The target is a bacterial (S)-2-haloacid dehalogenase, an enzyme that removes halogens from small organic acids. The site is a mostly helical patch mixing hydrophobic and charged side chains.

Target sequence: METGVKKLITFDVYSALFDIAGSIAPRVASRLSLPETDARAFFALWRDKQMERLQLSNSLDGERVPFRDATRQSFDYAVRLHRLEVSPDIREELVAAWDEIDPWPEAESVVRAVKDRGYQTAILSNGDEAMLKAVAGRIGNPFDHIFSSEHADRYKPHPAVYRLPQQRLGLSPAEILHVAGSRTDALGAAAAGLECYWSNRAGDAVLDPRYAPTYDARDLTDLAAILQAS

Starting minibinder, 84 residues: MTANEREMIEVIDMSYVFMEQGEKLAALVQGVVMRRLIAKMRAEGSDSPRARGLRDAARRLAAALKAADYPEHYRVNDIYRRSR

In silico complex, binder last:
Amino acid sequence: METGVKKLITFDVYSALFDIAGSIAPRVASRLSLPETDARAFFALWRDKQMERLQLSNSLDGERVPFRDATRQSFDYAVRLHRLEVSPDIREELVAAWDEIDPWPEAESVVRAVKDRGYQTAILSNGDEAMLKAVAGRIGNPFDHIFSSEHADRYKPHPAVYRLPQQRLGLSPAEILHVAGSRTDALGAAAAGLECYWSNRAGDAVLDPRYAPTYDARDLTDLAAILQAS
Amino acid sequence: MTANEREMIEVIDMSYVFMEQGEKLAALVQGVVMRRLIAKMRAEGSDSPRARGLRDAARRLAAALKAADYPEHYRVNDIYRRSR
Repeated sequence: METGVKKLITFDVYSALFDIAGSIAPRVASRLSLPETDARAFFALWRDKQMERLQLSNSLDGERVPFRDATRQSFDYAVRLHRLEVSPDIREELVAAWDEIDPWPEAESVVRAVKDRGYQTAILSNGDEAMLKAVAGRIGNPFDHIFSSEHADRYKPHPAVYRLPQQRLGLSPAEILHVAGSRTDALGAAAAGLECYWSNRAGDAVLDPRYAPTYDARDLTDLAAILQAS
Repeated sequence: MTANEREMIEVIDMSYVFMEQGEKLAALVQGVVMRRLIAKMRAEGSDSPRARGLRDAARRLAAALKAADYPEHYRVNDIYRRSR
């Protein structure tokens, strides 16, 4: 039996498909003249405050703060805490590095295997649309659709983001499986009524059992097999 | 007291504030700054007993912040007292 009712597989980008730390932290080390471990600490704080700023936008801003601007704001925070001085040119270079990230080794082949099984594929991500188009090119652009939080004027885990594919394609929640890369995204997808495959590389825990993902896996490698089970 | 010595005191104090707030990554970054300040204090000849004590405290604290486990001596009550 085919996978039944699923027609669309949506993918988070910055955690689920791309190794952002592995891509950006070496550039932080080089451009800020930091030892590699210190650059990883810089990037970890940068990413953590970026995600915090995005979520705060749902509560504080009448208008969504662009993802790129939140990326700049959190960079400036990390610079301040590290007590560094960074030129505007280096800041913009490191912010632009988010357009030049590398996928996880299995990511492209997994997305293509999903397409080969007859599913439509989409990005569903907090990134600005222009940023998502750039990184889709980095993975060979295997997506039929790109859905950005920009289109909902809200950030994950706000339900408006998860409704974009349903609204734009006329699909029911039962017809969509979401591939999440973070705890917040897995929670948001489940709360929005989507089945969710969580690519849980960090071994993080479910925060609220009422909104648990359908599958909790170490990476993307099990996704195609789960979808192929018939 | 030199500018680097003052900055070290601030960074140590901020590490305890961040630990008390549950801001683990921000606290870890203060440990990164402590290691950099140790080198700066040595390079400027900052070697009074107080300066050596600051460097020793910073070295131990930065190492503890880098470890996966927080030693028991970084409990919230200790953080609060030190930040006063």

Every structure and binding outcome here is computed, not measured. Each trial edits the current lead, the best binder so far, and edited residues always belong to the binder.

Does Val11→Trp/Glu23→Gln/Ala26→Trp/Arg35→Tyr leave binding better or worse than at the start? Val11 rests on target Arg83, Ala26 grazes target Leu45 and Leu81, and Glu23 and Arg35 form salt bridges with target Lys49 and Asp38, respectively.

Result: Predicted binding is far worse. No reliable pose emerges. Two bulky tryptophans may crowd the interface just as two charge pairs are removed.

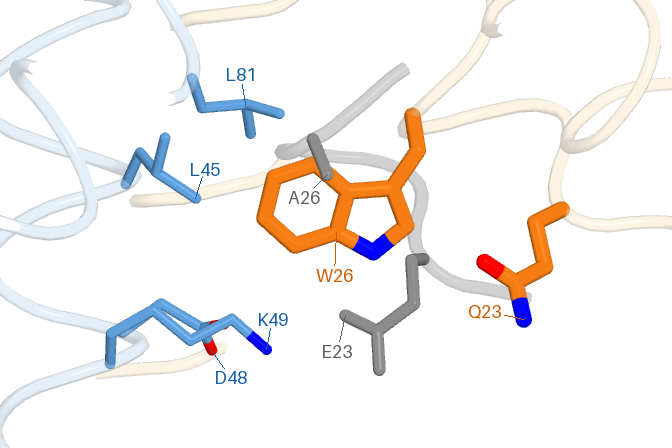
Ala26→Trp/Glu23→Gln near target Leu45, Asp48, Lys49 and Leu81, with old side chains gray, new ones orange and target residues blue. Only one of the repeated predictions is pictured each time, with dashes for its possible hydrogen bonds; the description keeps to bonds found in a majority of the models.

Does Glu10→Trp/Val11→Trp/Phe18→Leu/Val29→Met improve binding? Glu10 and Val11 meet target Arg83, Phe18 lies against target Leu81, and Val29 nestles among target Leu45, Leu81 and His82.

Result: No, it makes predicted binding much worse. The binder cannot be placed with confidence, perhaps because the larger side chains do not fit where the valines sat.

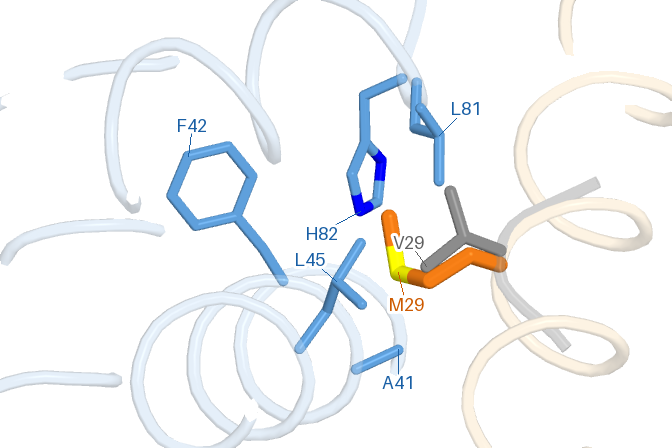
Val29→Met, overlaid on the earlier pose, with target Leu45, Leu81 and His82.

Does Leu25→Asn/Arg55→Met/Lys66→Glu strengthen or weaken the complex? Leu25, in helix 2, touches target Ala44, Leu45 and Asp48. The other two, in helix 3, make no lasting target contact.

Result: It strengthens the modelled complex and becomes the current lead. Asn25 still touches target Ala44 and Leu45 and hydrogen-bonds to Asp48. The pose shifts, bringing binder Leu28 onto target Ala41. An amide plausibly suits an acidic neighbor better than leucine does, though the three edits are not tested separately.

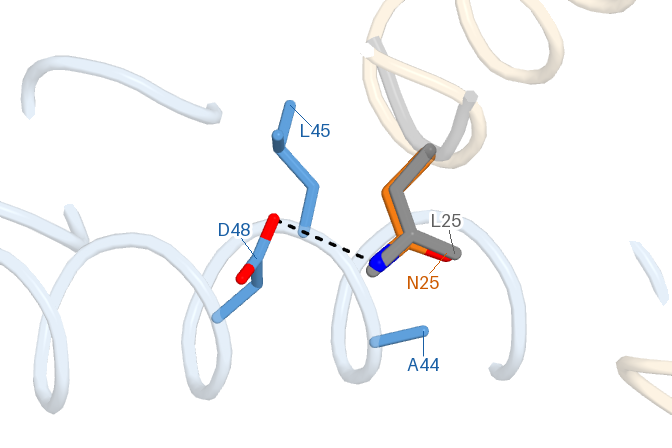
Leu25→Asn with target Ala44, Leu45 and Asp48.

Does Glu7→Lys/Glu10→Gly/Glu23→Asp bring stronger binding than the current lead's? Glu7 and Glu10, in helix 1, both pair with target Arg83, and Glu23 with target Lys49.

Result: No, predicted binding weakens sharply. Asp23 keeps its salt bridge, but Lys7 and Gly10 lose contact. Binder Asn25 and Arg35 also lose their bonds to target Asp48 and Asp38. Stripping both acids from beside a positive arginine is a likely cause.

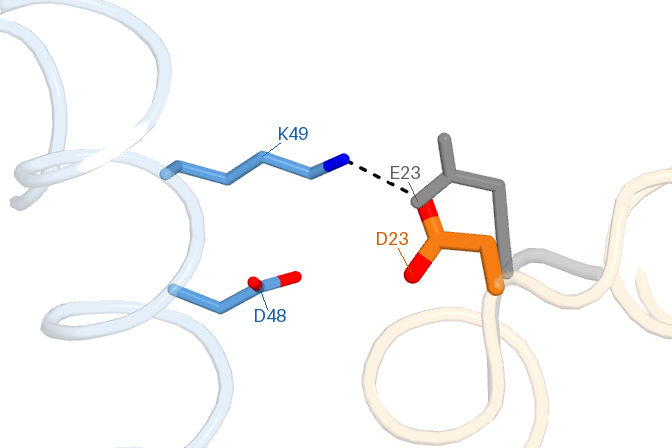
Glu23→Asp with target Asp48 and Lys49.

Is binding better or worse with Val11→Ala/Arg36→Gly/Asn77→Leu? Val11 leans on target Arg83, Arg36 hydrogen-bonds to the backbone of target His82, and Asn77, in helix 4, has no steady contact.

Result: Worse, by prediction. Ala11 hardly reaches target Arg83, and Gly36 and Leu77 hold no contact. Binder Glu7 stops packing against that arginine, while binder Gln30 gains a hydrogen bond to the backbone of target Leu81. The shortened side chains probably give up more than this bond repays.

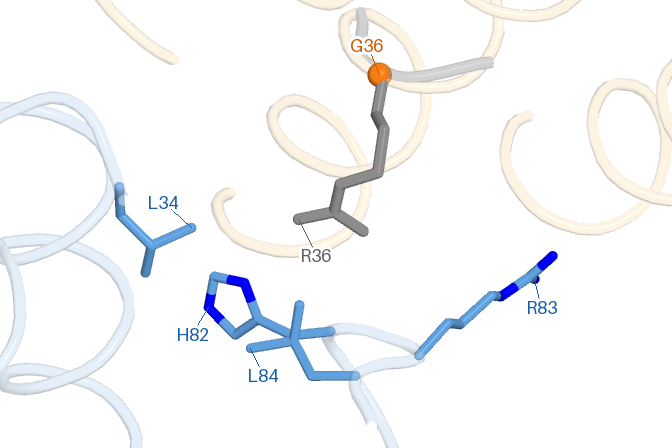
Arg36→Gly with target His82, Arg83 and Leu84.

Does Phe18→Tyr/Ala26→Gln/Arg36→His improve binding? Phe18 sits on target Leu81, Ala26 skims target Leu45 and Leu81, and Arg36 bonds to the backbone of target His82.

Result: No, computed binding is far worse. In a shifted pose, Gln26 presses on both leucines and His36 hydrogen-bonds to target Asp38, but Tyr18 only brushes target Leu81 and binder Glu23 loses its bridge to target Lys49. The new contacts may come at the cost of a better overall fit.

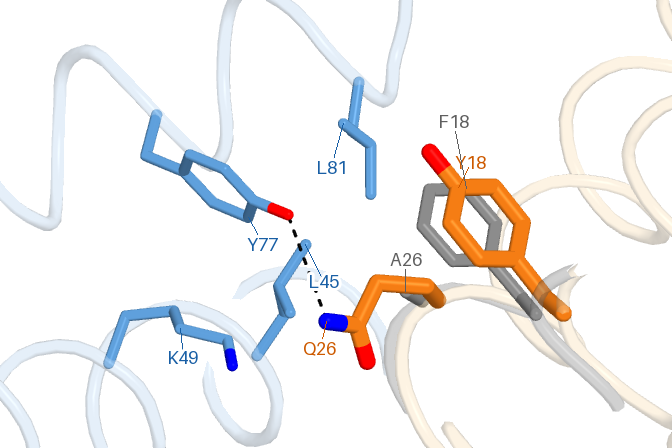
Ala26→Gln/Phe18→Tyr with target Leu45, Lys49, Tyr77 and Leu81.

Does Glu10→Asp/Val11→Ala/Arg36→Lys/Arg82→Lys strengthen or weaken the complex? Glu10 and Val11 engage target Arg83, and Arg36 the backbone of target His82. The binder's own Arg82 has no steady contact.

Result: It weakens the predicted complex. Asp10 and Ala11 scarcely reach target Arg83, binder Glu7 no longer packs against it, and Lys36 merely grazes target His82 and Leu84. Every charge is preserved, which suggests that reach and shape matter too.

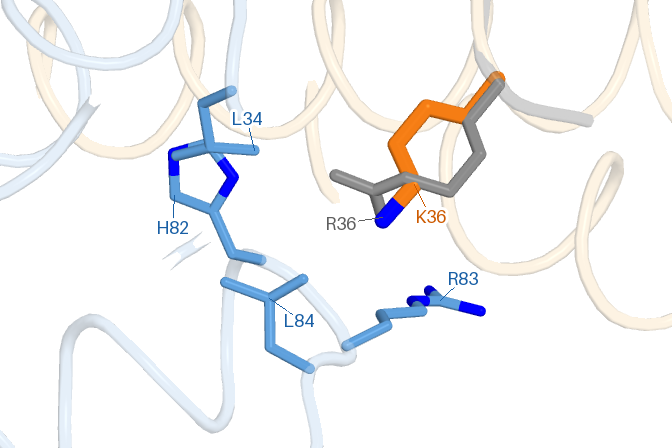
Arg36→Lys with target His82, Arg83 and Leu84.

Does Arg35→His alone bring stronger binding? Arg35, in helix 2, forms a salt bridge with target Asp38.

Result: No, modelled binding weakens. His35 makes no lasting contact. Histidine is shorter and mostly uncharged, so the lost bridge is the likely explanation.

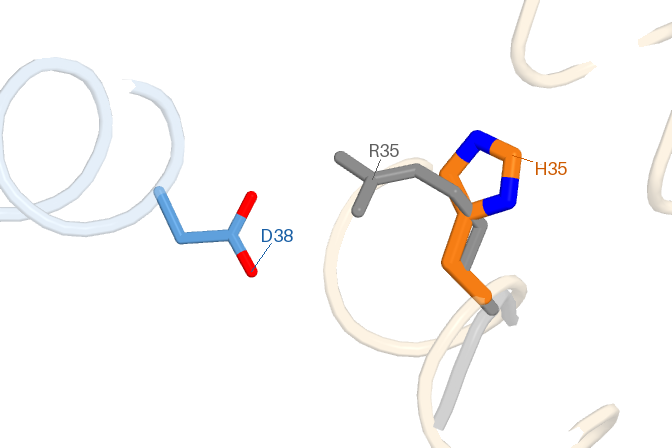
Arg35→His with target Asp38.

Does Val32→Tyr/Ala57→Ser/Arg59→Glu/Ile79→Val leave binding better or worse? Val32, in helix 2, touches target Asp38 and His82. The others, in helices 3 and 4, have no steady target contact.

Result: Predicted binding is better, and this becomes the current lead. Tyr32 lies across target Thr37, Asp38 and Ala41 and hydrogen-bonds to Thr37. As the pose shifts, binder Gln30 bonds to the backbone of target Leu81, and binder Arg36 adds bonds to target His82 and the Arg83 backbone. In exchange, binder Asn25 loses its bond to target Asp48, Val29 its contact with target Leu81, and Arg35 its salt bridge. Tyrosine's broad ring and hydroxyl plausibly drive the gain, though the other edits may contribute.

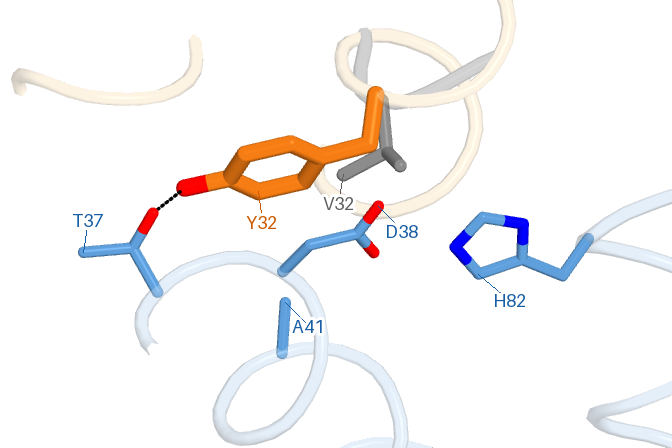
Val32→Tyr with target Thr37, Asp38, Ala41 and His82.

Does Val11→Ile/Asn25→Ile/Gln30→Met/Arg60→Gln improve binding? Val11 touches target Arg83, Asn25 touches target Ala44 and Leu45, and Gln30 bonds to the backbone of target Leu81. Arg60 has no stable contact.

Result: No, predicted binding is much worse. The pose shifts, with Ile11 just skimming target Arg83, Ile25 adding contact with target Asp48, and Met30 resting on target Leu81. Binder Val29 and Val33 gain packing and Arg36 pairs with target Asp38, but Tyr32 and Arg36 lose hydrogen bonds to target Thr37 and His82. Greasier side chains seem to be a poor substitute for well-placed polar ones here.

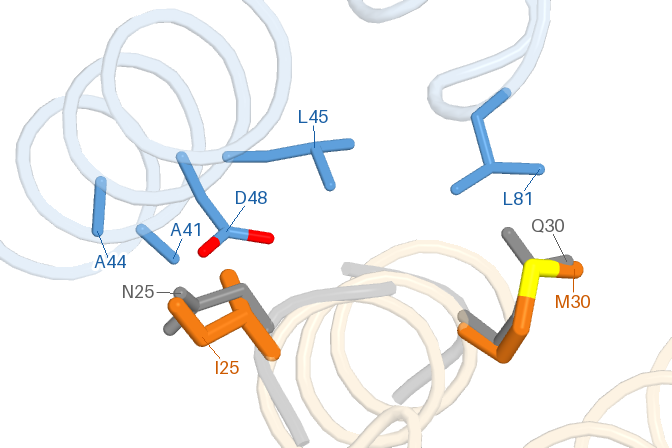
Asn25→Ile/Gln30→Met with target Ala44, Leu45, Asp48 and Leu81.

Does Phe18→Trp/Tyr32→Ile/Val33→Lys strengthen or weaken the complex? Phe18 meets target Leu81, Tyr32 covers target Thr37, Asp38 and Ala41, and Val33 sits against target His82.

Result: It greatly weakens the modelled complex. The binder adopts a different pose in which none of the three holds a contact. Changing size or charge at three packing positions probably undoes the original fit.

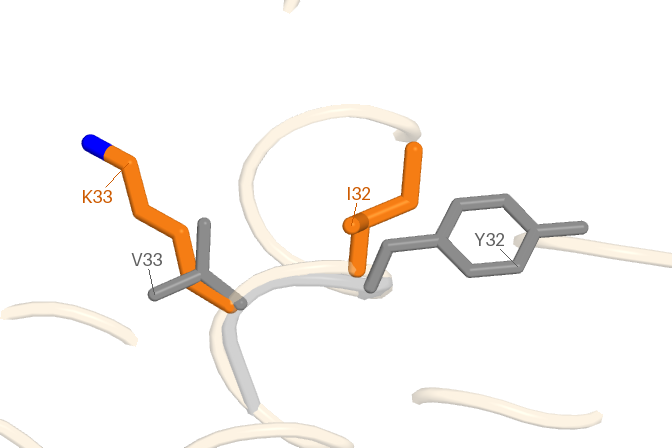
Tyr32→Ile/Val33→Lys, with the old binder overlaid on the new pose.

Does Glu7→Asn/Glu10→Tyr/Glu23→Met/Asn25→Tyr bring stronger binding? The glutamates pair with target Arg83 and Lys49, and Asn25 lies against target Ala44 and Leu45.

Result: No, expected binding falls steeply. There is no trustworthy pose to inspect, but these edits remove all the current lead's salt bridges to the target, a plausible cause.

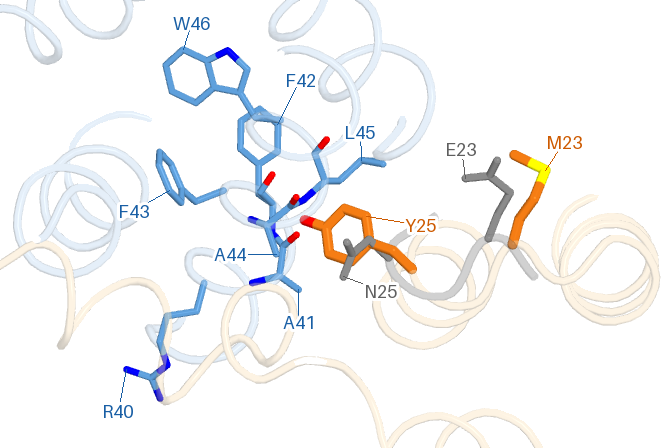
Asn25→Tyr/Glu23→Met, overlaid on the earlier pose, with target Arg40 through Trp46.

Is binding better or worse with Val11→Asn/Leu28→Met/Val33→Ile/Arg36→Glu? The first three touch target Arg83, Ala41 and His82, respectively, and Arg36 hydrogen-bonds to target His82 and Arg83.

Result: Far worse, by prediction, and the pose is uncertain. Glutamate cannot donate hydrogen bonds to backbone carbonyls as arginine can, which may be part of the reason.

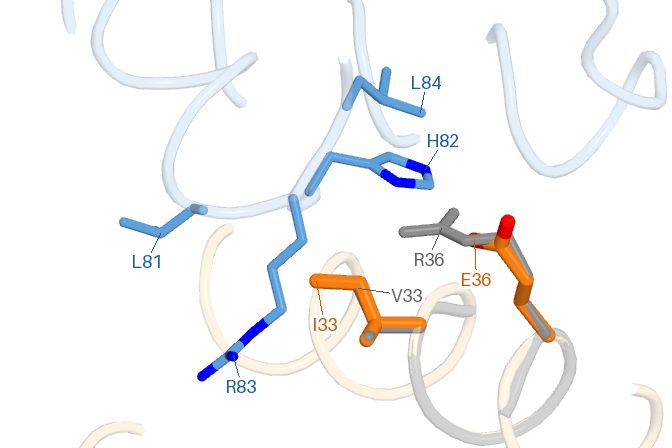
Arg36→Glu/Val33→Ile, overlaid on the earlier pose, with target Leu81, His82, Arg83 and Leu84.

Does Tyr16→Phe improve binding? Tyr16 sits in helix 1 with no steady target contact.

Result: Yes, predicted binding improves, and this becomes the current lead. Phe16 makes no steady contact either, so the contacts do not explain the gain. Dropping the hydroxyl might help the binder's own packing.

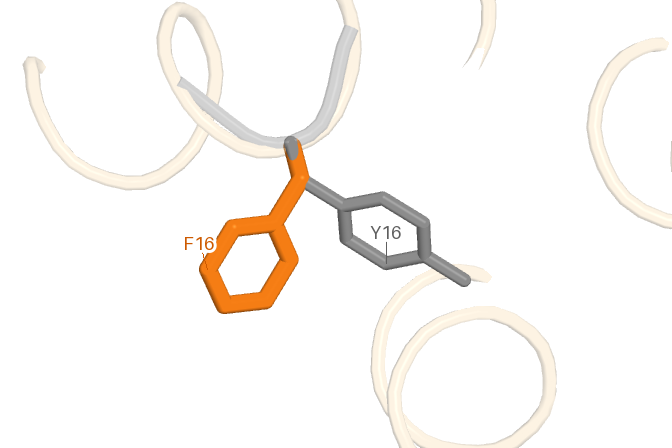
Tyr16→Phe, with no target residue close enough to draw.

Does Asn25→Phe/Gln30→Asn/Val33→Tyr strengthen or weaken the complex? Asn25 touches target Ala44 and Leu45, Gln30 bonds to the backbone of target Leu81, and Val33 rests on target His82.

Result: It severely weakens the predicted complex, leaving no dependable pose. The two rings may be too large for their spaces, and Asn30 may be too short to reach the backbone.

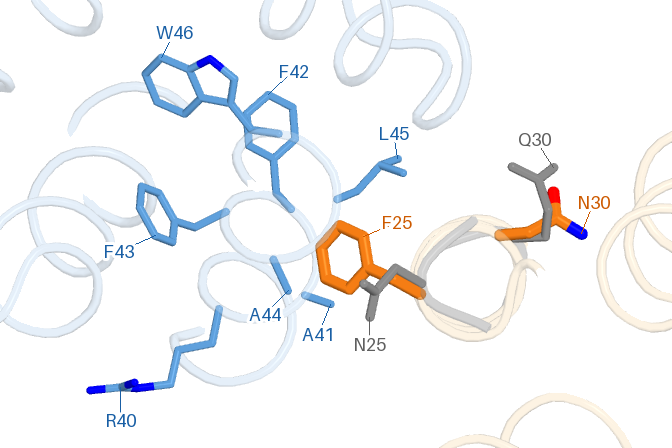
Asn25→Phe/Gln30→Asn, overlaid on the earlier pose, with target Arg40 through Trp46.

The best design overall carries Tyr16→Phe/Leu25→Asn/Val32→Tyr/Arg55→Met/Ala57→Ser/Arg59→Glu/Lys66→Glu/Ile79→Val. It is predicted to bind far better than the start, with a confidently modelled interface.

Final sequence: MTANEREMIEVIDMSFVFMEQGEKNAALVQGYVMRRLIAKMRAEGSDSPRARGLMDSAERLAAALEAADYPEHYRVNDVYRRSR

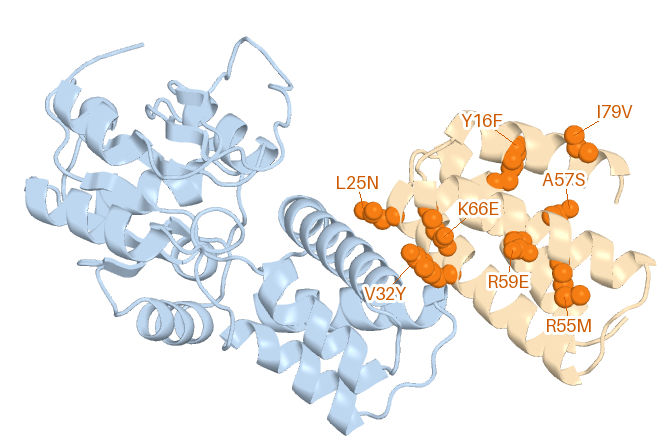
The final complex, with the target pale blue, the binder pale orange and side chains that differ from the start as orange spheres.

For this target, the predictions favor long acidic side chains at binder positions 7 and 10 and a valine at 11, all gathered around target Arg83. The best design also keeps Phe18 on target Leu81 and Glu23 paired with target Lys49. Away from the contacts, phenylalanine is preferred to tyrosine at 16.

Binder helix 2 carries the rest. The favored pattern is a small amide at 25 and aliphatic residues at 28, 29 and 33, against target Ala41, Ala44, Leu45 and His82. Tyr32 reaches target Thr37, while long hydrogen-bond donors, Gln30 and Arg36, meet the target backbone from Leu81 to Arg83. Arginine beats histidine at 35 in an earlier pose, although its salt bridge is absent from the final one.

The predictions disfavor removing the acids around target Arg83, replacing binder Arg36, and putting large rings at binder positions 11, 25, 26 or 33. Those edits all come in groups, so the evidence is firmer against the combinations than against any single change.